# Reshaping a minibinder against MhqR

The surface this binder covered on MhqR, an HTH-type transcriptional regulator from Actinomycetes, had three main parts. In one, two helices brought aromatic and aliphatic side chains together among glutamines and arginines. In another, a helix ended in a glutamine and two leucines. The third was a helix running into a loop toward the C-terminus.

Target sequence: MAEAVREASGTGDLGRSLGTVLRAYQQSVRGHVDDLPGGPRGFQVLSIAAGGACHNQATIAQLLGLDRTVMTYLVDDLEKRALVERRPDPADRRSRQVLLTTAGRRLLDDVSARISAVEEQLLAPLDEAERPLFREMVARIAQARPVDAVDSCDGPDVTC

The binder was a 91-residue miniprotein with four helices.

Starting sequence: SDEMFRALGAMYRAENRFKAIERLRKAGVPAEEIRRRQRAAIEAFAEESRDIDSEAARSLLRQLRDSLEKGFPPAELAQTVHNRMWQLLFD

Folding the sequences together gives this model.
């Protein structure tokens, strides 16, 4: 109580609160993805492969910003765990389509649900009416633009 | 760090610009105009991140320019930024 009061009267109170929430989010998500090959990146490969578009390995690497060698090792590891399989890409014989197995689909669905719940768990202390307001206010702050411009919520290519 | 926080802000704005361009594409705006807007959004990111000492921002800029040249639509540019931001939470 006394320590919190001193910090409330000085700088850093909002920063400490935001850092605490961010670290809780990070730790919770890591707990759900750390066992995957590549951790968060492995989860992203599964998510893209599940997305319905037929993505070859090169396209997934481009979407994730991974060089081709790193991507190859990651897909190799996912395939060794029977989470994905490769199929020849008819449009590019030097690349392969990456497809989820049944086990990969089940794992993706389970991990996705757990990650989605992390946000709900973080916001649980807020009333249901407060949660969408909090999400909107945080998003607005995270996107902050100078308010001295004519278009306080517009960018050059953004409709407001 | 402070540089990472500033980079994430610029990235978030870039993602939202690409999402807005995707809405225009779905509304039927011609492909030439879409590409012009995509290029402008990338250059806005370049300007906003010019004074940020962040390899993540420099790497994303290179990636976005390469993806535009390869013909990636605005939805995939938005996804590229989203993926990078999410990865940075765990680096």
């Amino acid at each position: 109580m006394a320590e919190a009061v001193r910090e409330a009267s000085g700088t850093g109170d909002l920063g400490r609160s935001l850092g605490t929430v961010l670290r809780a989010y990070q730790q919770s998500v890591r707990g759900h993805v750390d066992d995957l090959p590549g951790g968060p990146r492995g989860f992203q490969v599964l998510s893209i492969a599940a997305g319905g578009a037929c993505h070859n390995q090169a396209t997934i690497a481009q979407l994730l910003g991974l060089d081709r060698t790193v991507m190859t090792y990651l897909v190799d590891d996912l395939e060794k765990r029977a989470l994905v399989e490769r199929r020849p890409d008819p449009a590019d014989r030097r690349s392969r389509q990456v497809l989820l197995t049944t086990a990969g689909r089940r794992l993706l669905d389970d991990v996705s649900a757990r990650i989605s719940a992390v946000e709900e768990q973080l916001l649980a202390p807020l009333d249901e009416a407060e949660r969408p307001l909090f999400r909107e206010m945080v998003a607005r702050i995270a996107q902050a633009r100078p308010v001295d411009a004519v278009d306080s919520c517009d960018g050059p290519d953004v409709t407001c | 760090s402070d540089e990472m926080f500033r980079a994430l802000g610029a990235m978030y704005r870039a993602e939202n610009r690409f999402k807005a361009i995707e809405r225009l594409r779905k509304a039927g705006v011609p492909a030439e105009e879409i590409r012009r807007r995509q290029r402008a959004a990338i250059e806005a990111f370049a300007e906003e991140s010019r004074d940020i000492d962040s390899e993540a921002a420099r790497s994303l800029l290179r990636q976005l320019r390469d993806s535009l040249e390869k013909g990636f639509p605005p939805a995939e540019l938005a996804q590229t930024v989203h993926n990078r931001m999410w990865q940075l939470l765990f680096d």

Each mutant was made from the running best and compared with it. All the structures and outcomes here were computed, by predicting each complex and assessing its interface, and none was measured.

## 1. R37A

R37, on the binder's second helix, only grazed target P156. Following R37A, predicted binding was enhanced, and this mutant became the running best.

The alanine made no lasting contact, but binder Q79 now rested against target L63. Removing a long, charged side chain may have let the binder settle differently, though the local contacts did not explain the gain.

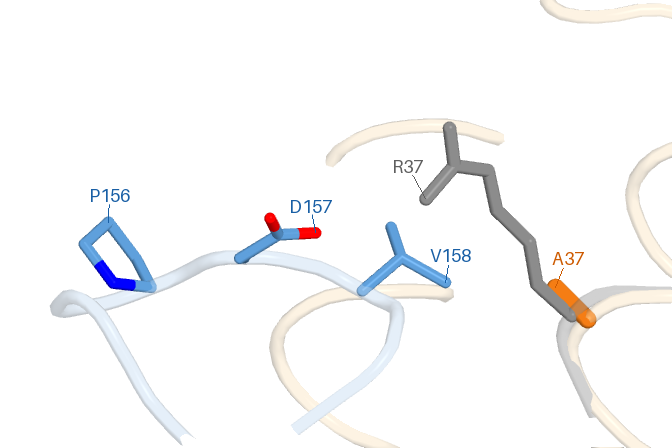
R37A beside target P156, D157 and V158, with the old side chain in gray, the new one in orange and target residues in blue. Here and below, any dashes link polar atoms that lie close in one sampled model; a bond that most other predictions lack is treated as absent in the text.

## 2. G9F

Consider G9F, which replaced a first-helix glycine that lightly brushed target A142. It worsened predicted binding and was dropped.

The phenylalanine lay against target A142 and P146, and binder F90 reached target P40, while binder Q79 lost target L63. The ring may have been too bulky for the gap, nudging the rest of the interface even as it added contacts.

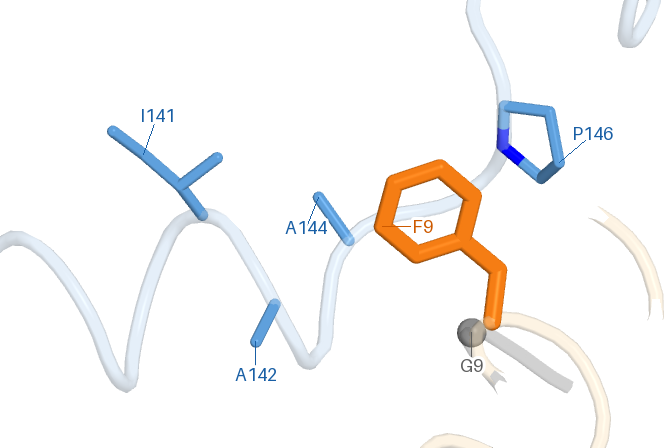
G9F with target I141, A142, A144 and P146.

## 3. T80I+F90N

On the binder's fourth helix, T80 skimmed target Q62 and L63, while F90 nestled against target Y25, Q26 and V29. Given T80I+F90N, the model expected greatly diminished binding, and the pair was discarded.

The binder could no longer be placed reliably. Trading a large hydrophobic ring for a small polar amide was a plausible cause, but this mutant alone could not separate the two mutations.

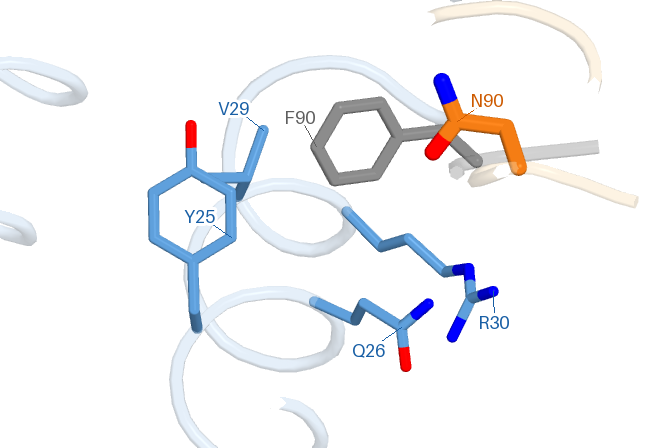
F90N laid onto the earlier design's pose, with target Y25, Q26, V29 and R30.

## 4. W86F

Binder W86, also on the fourth helix, sat against target P40, F43 and Q44. Taken on its own, W86F appeared roughly neutral for predicted binding, so the tryptophan stayed.

Phenylalanine touched the same three residues, suggesting that a smaller aromatic ring could do much the same job. Elsewhere, binder R17 drew near target R145, another positive charge.

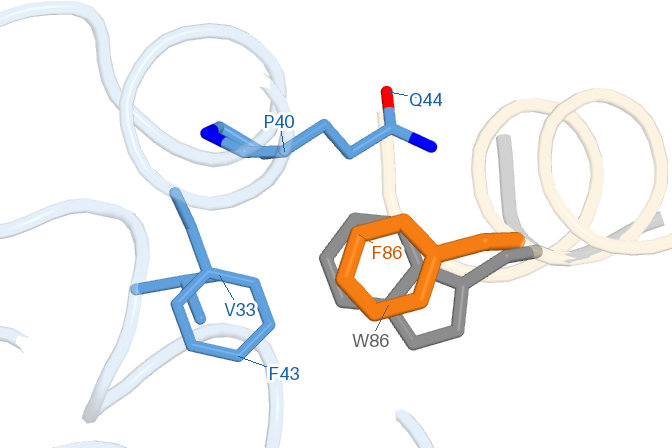
W86F with target V33, P40, F43 and Q44.

## 5. A20G

In the running best, A20 on the first helix had no persistent contact with the target. With A20G included, the binder was predicted to underperform, and alanine was retained.

Glycine made no stable contact either, so the interface offered no explanation. Alanine favors helices whereas glycine makes the backbone more flexible, and the cost may have been to the binder's own fold.

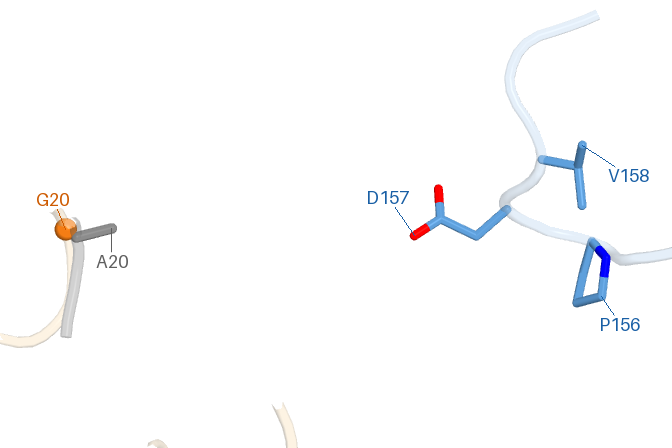
A20G with target P156, D157 and V158.

## 6. S67Q+K70S

S67 and K70, on the binder's third helix, both hydrogen-bonded to target Q62. The S67Q+K70S mutant's predicted affinity decreased sharply, and neither mutation was kept.

Binder Q67 bonded to the backbone of target Q62, while S70 found no partner. Binder D66 also lost its bond to that glutamine, and binder F72 and E76 came away from target L63. The pair seemed to disrupt a cooperative network, with each mutation's share unknown.

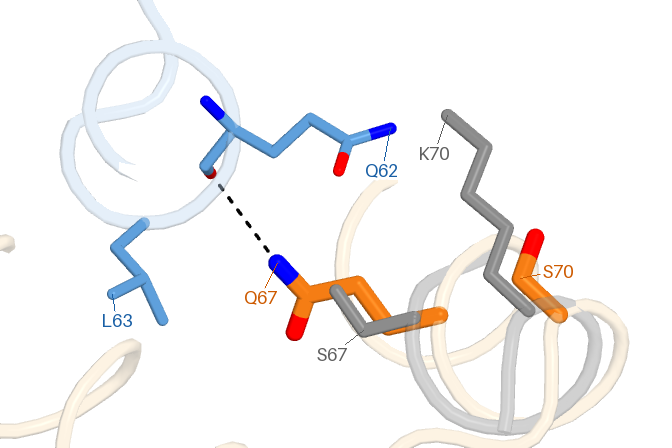
S67Q+K70S with target Q62 and L63.

## 7. I21F

Binder I21, on the first helix, did not consistently touch the target. Following I21F, computed binding was greatly reduced, and the running best stood.

No dependable pose emerged, so contacts could not explain the loss. One possibility was that the rigid ring crowded the binder's own helices.

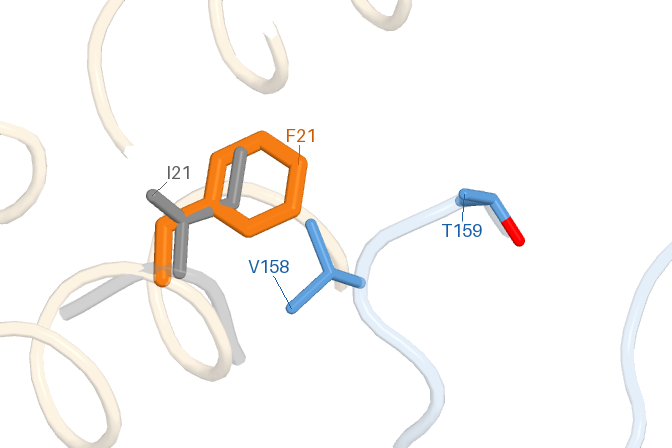
I21F laid onto the earlier design's pose, with target V158 and T159.

## 8. L89Y

Consider L89Y, near the end of the binder's fourth helix, where L89 made backbone hydrogen bonds to target Q26 and R30. It made predicted binding far worse and was set aside.

The model found no convincing arrangement for the complex. Tyrosine has the same backbone groups as leucine, so the trouble probably came from its side chain's size or polar tip.

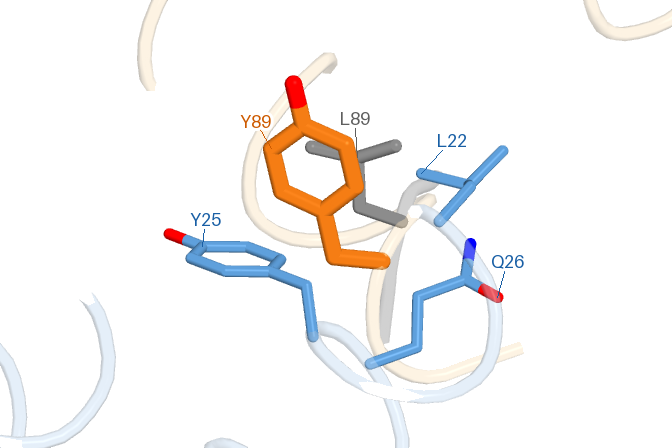
L89Y with target L22, Y25 and Q26.

## 9. F90E

This mutant changed only binder F90, the ring lying against target Y25, Q26 and V29. Given F90E, the model expected severely diminished binding, and phenylalanine remained.

Again the binder's placement was uncertain. Glutamate probably suited this partly greasy patch poorly, since burying a charge means stripping away its water. The result also made F90N a likelier culprit in mutant 3.

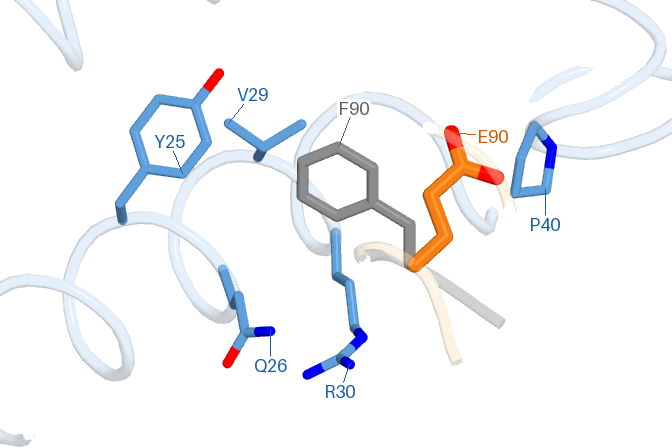
F90E laid onto the earlier design's pose, with target Y25, Q26, V29, R30 and P40.

## 10. R13H

Binder R13, on the first helix, hydrogen-bonded to the backbone of target Q143 and lay along Q143 and R145, despite sharing the latter's charge. Taken on its own, R13H appeared to disfavor binding in the model and was not adopted.

Histidine bonded to the backbones of target Q143 and R145 and still leaned on R145, but no longer on Q143. Arginine's long reach may have been worth more than relief from charge repulsion.

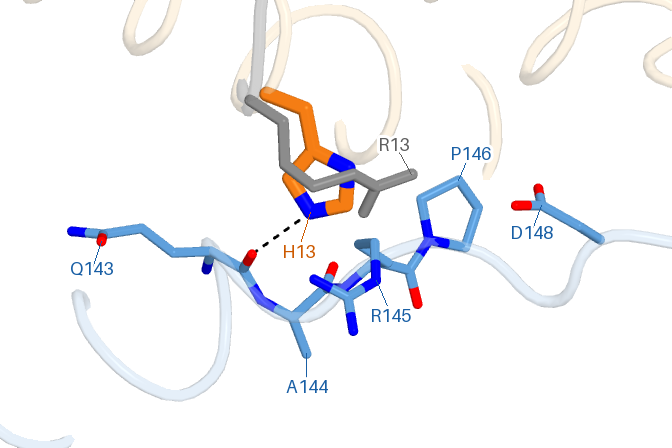
R13H with target Q143, A144, R145, P146 and D148.

## 11. L89F

This mutation returned to binder L89, with its backbone bonds to target Q26 and R30. As long as L89F was included, the binder was expected to trail the running best, so leucine stayed.

The ring pressed against target L22, Y25 and Q26, but the backbone bonds disappeared, as did binder Q79's contact with target L63. With both aromatics faring worse than leucine, bulk seemed unwelcome here, and tyrosine's hydroxyl perhaps accounted for its larger penalty.

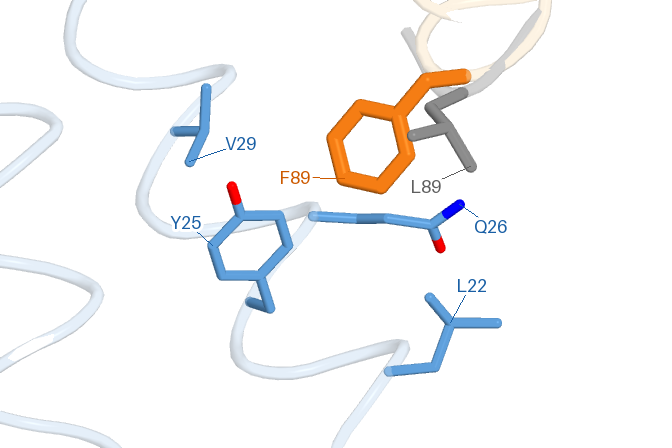
L89F with target L22, Y25, Q26 and V29.

## 12. T80I

Binder T80, which scarcely reached target Q62 and L63, was now mutated alone. The T80I mutant's predicted affinity increased, and it became the running best, carrying R37A with it.

Isoleucine settled onto target L63 as binder Q79 left it, and binder F90 gained target P40. A hydrophobic side chain probably suited the leucine better than threonine's hydroxyl did. By inference, F90N had masked a useful mutation in mutant 3.

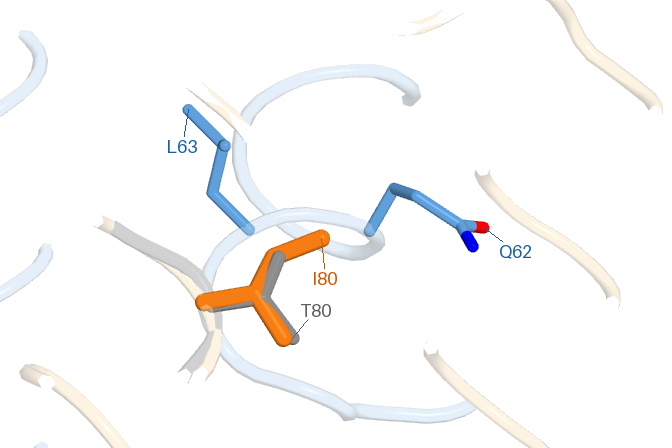
T80I with target Q62 and L63.

## 13. Q63N+E76R

Binder Q63, on the third helix, bonded to the backbone of target Q62 and touched target G65. Binder E76, on the fourth, rested on target L63. Following Q63N+E76R, modelled binding was enhanced, and both mutations joined the running best.

The asparagine bonded to both backbone and side chain of target Q62, while the arginine kept the contact with target L63. Binder Q79 returned to that leucine, and binder W86 gained a hydrogen bond to target Y25. The shorter amide may have fitted the polar network better, but neither mutation was tested alone.

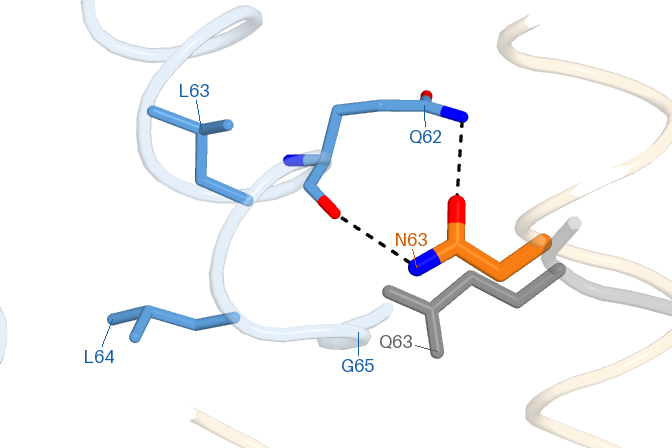
Q63N with target Q62, L63, L64 and G65.

## 14. W86I

Consider W86I, made when binder W86 both bonded to target Y25 and covered target V29, P40, F43 and Q44. It worsened predicted binding drastically and was rejected.

Isoleucine merely grazed target Q44, and the binder shifted, rearranging contacts as far away as its first helix. Since phenylalanine had been tolerated earlier, the site seemed to need a broad aromatic face, which a compact branched side chain could not supply.

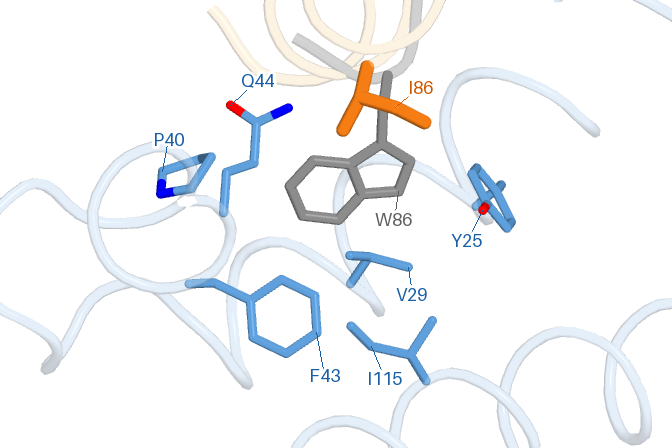
W86I with target Y25, V29, P40, F43, Q44 and I115.

## 15. E48I

Binder E48, on the second helix, lay against target R145 and formed a salt bridge with it. Given E48I, the model expected essentially unaltered binding, and glutamate was kept.

Isoleucine made no regular contact, and binder R13 lost its bond to the backbone of target A144. The salt bridge apparently added little, as often happens when water competes for both charges.

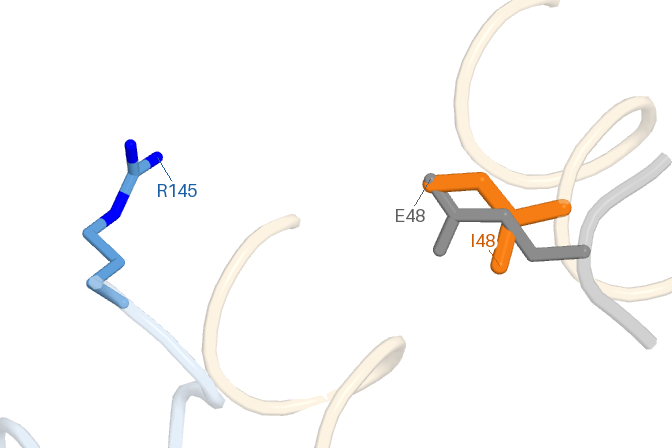
E48I with target R145.

## What MhqR wanted from a binder

The best design overall was mutant 13, carrying R37A+Q63N+E76R+T80I. It was predicted to bind far better than the starting design, with a confidently modelled interface.

Final sequence: SDEMFRALGAMYRAENRFKAIERLRKAGVPAEEIRRAQRAAIEAFAEESRDIDSEAARSLLRNLRDSLEKGFPPARLAQIVHNRMWQLLFD

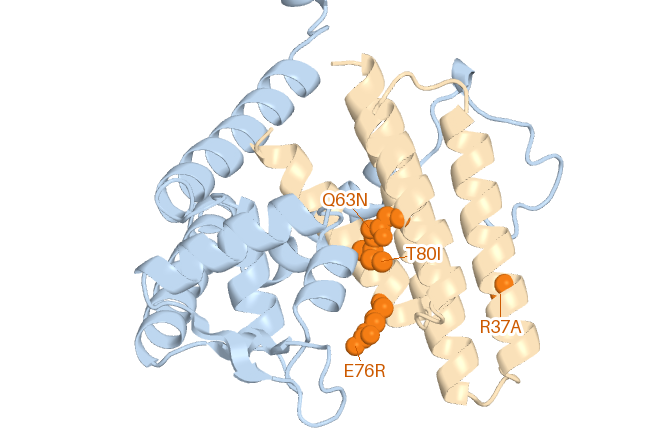
The whole final complex, with the target in pale blue, the binder in pale orange and the side chains that differ from the start as orange spheres.

The predictions favored a fourth helix with an aromatic ring at binder position 86, facing target P40, F43 and Q44, and phenylalanine at 90, facing target Q26 and V29. They preferred leucine to aromatics at binder position 89, and isoleucine to threonine at 80, against target L63.

Around target Q62, they favored the hydrogen-bonding cluster of binder N63, D66, S67 and K70, although N63's benefit was seen only together with R76. Elsewhere on the binder, arginine did better than histidine at 13, alanine did better than arginine at 37, and the salt bridge from 48 looked optional.

The binder changes to avoid, by these predictions, were a polar or charged residue at 90, isoleucine at 86, rings at 9, 21 or 89, glycine at 20, and the S67Q+K70S pair.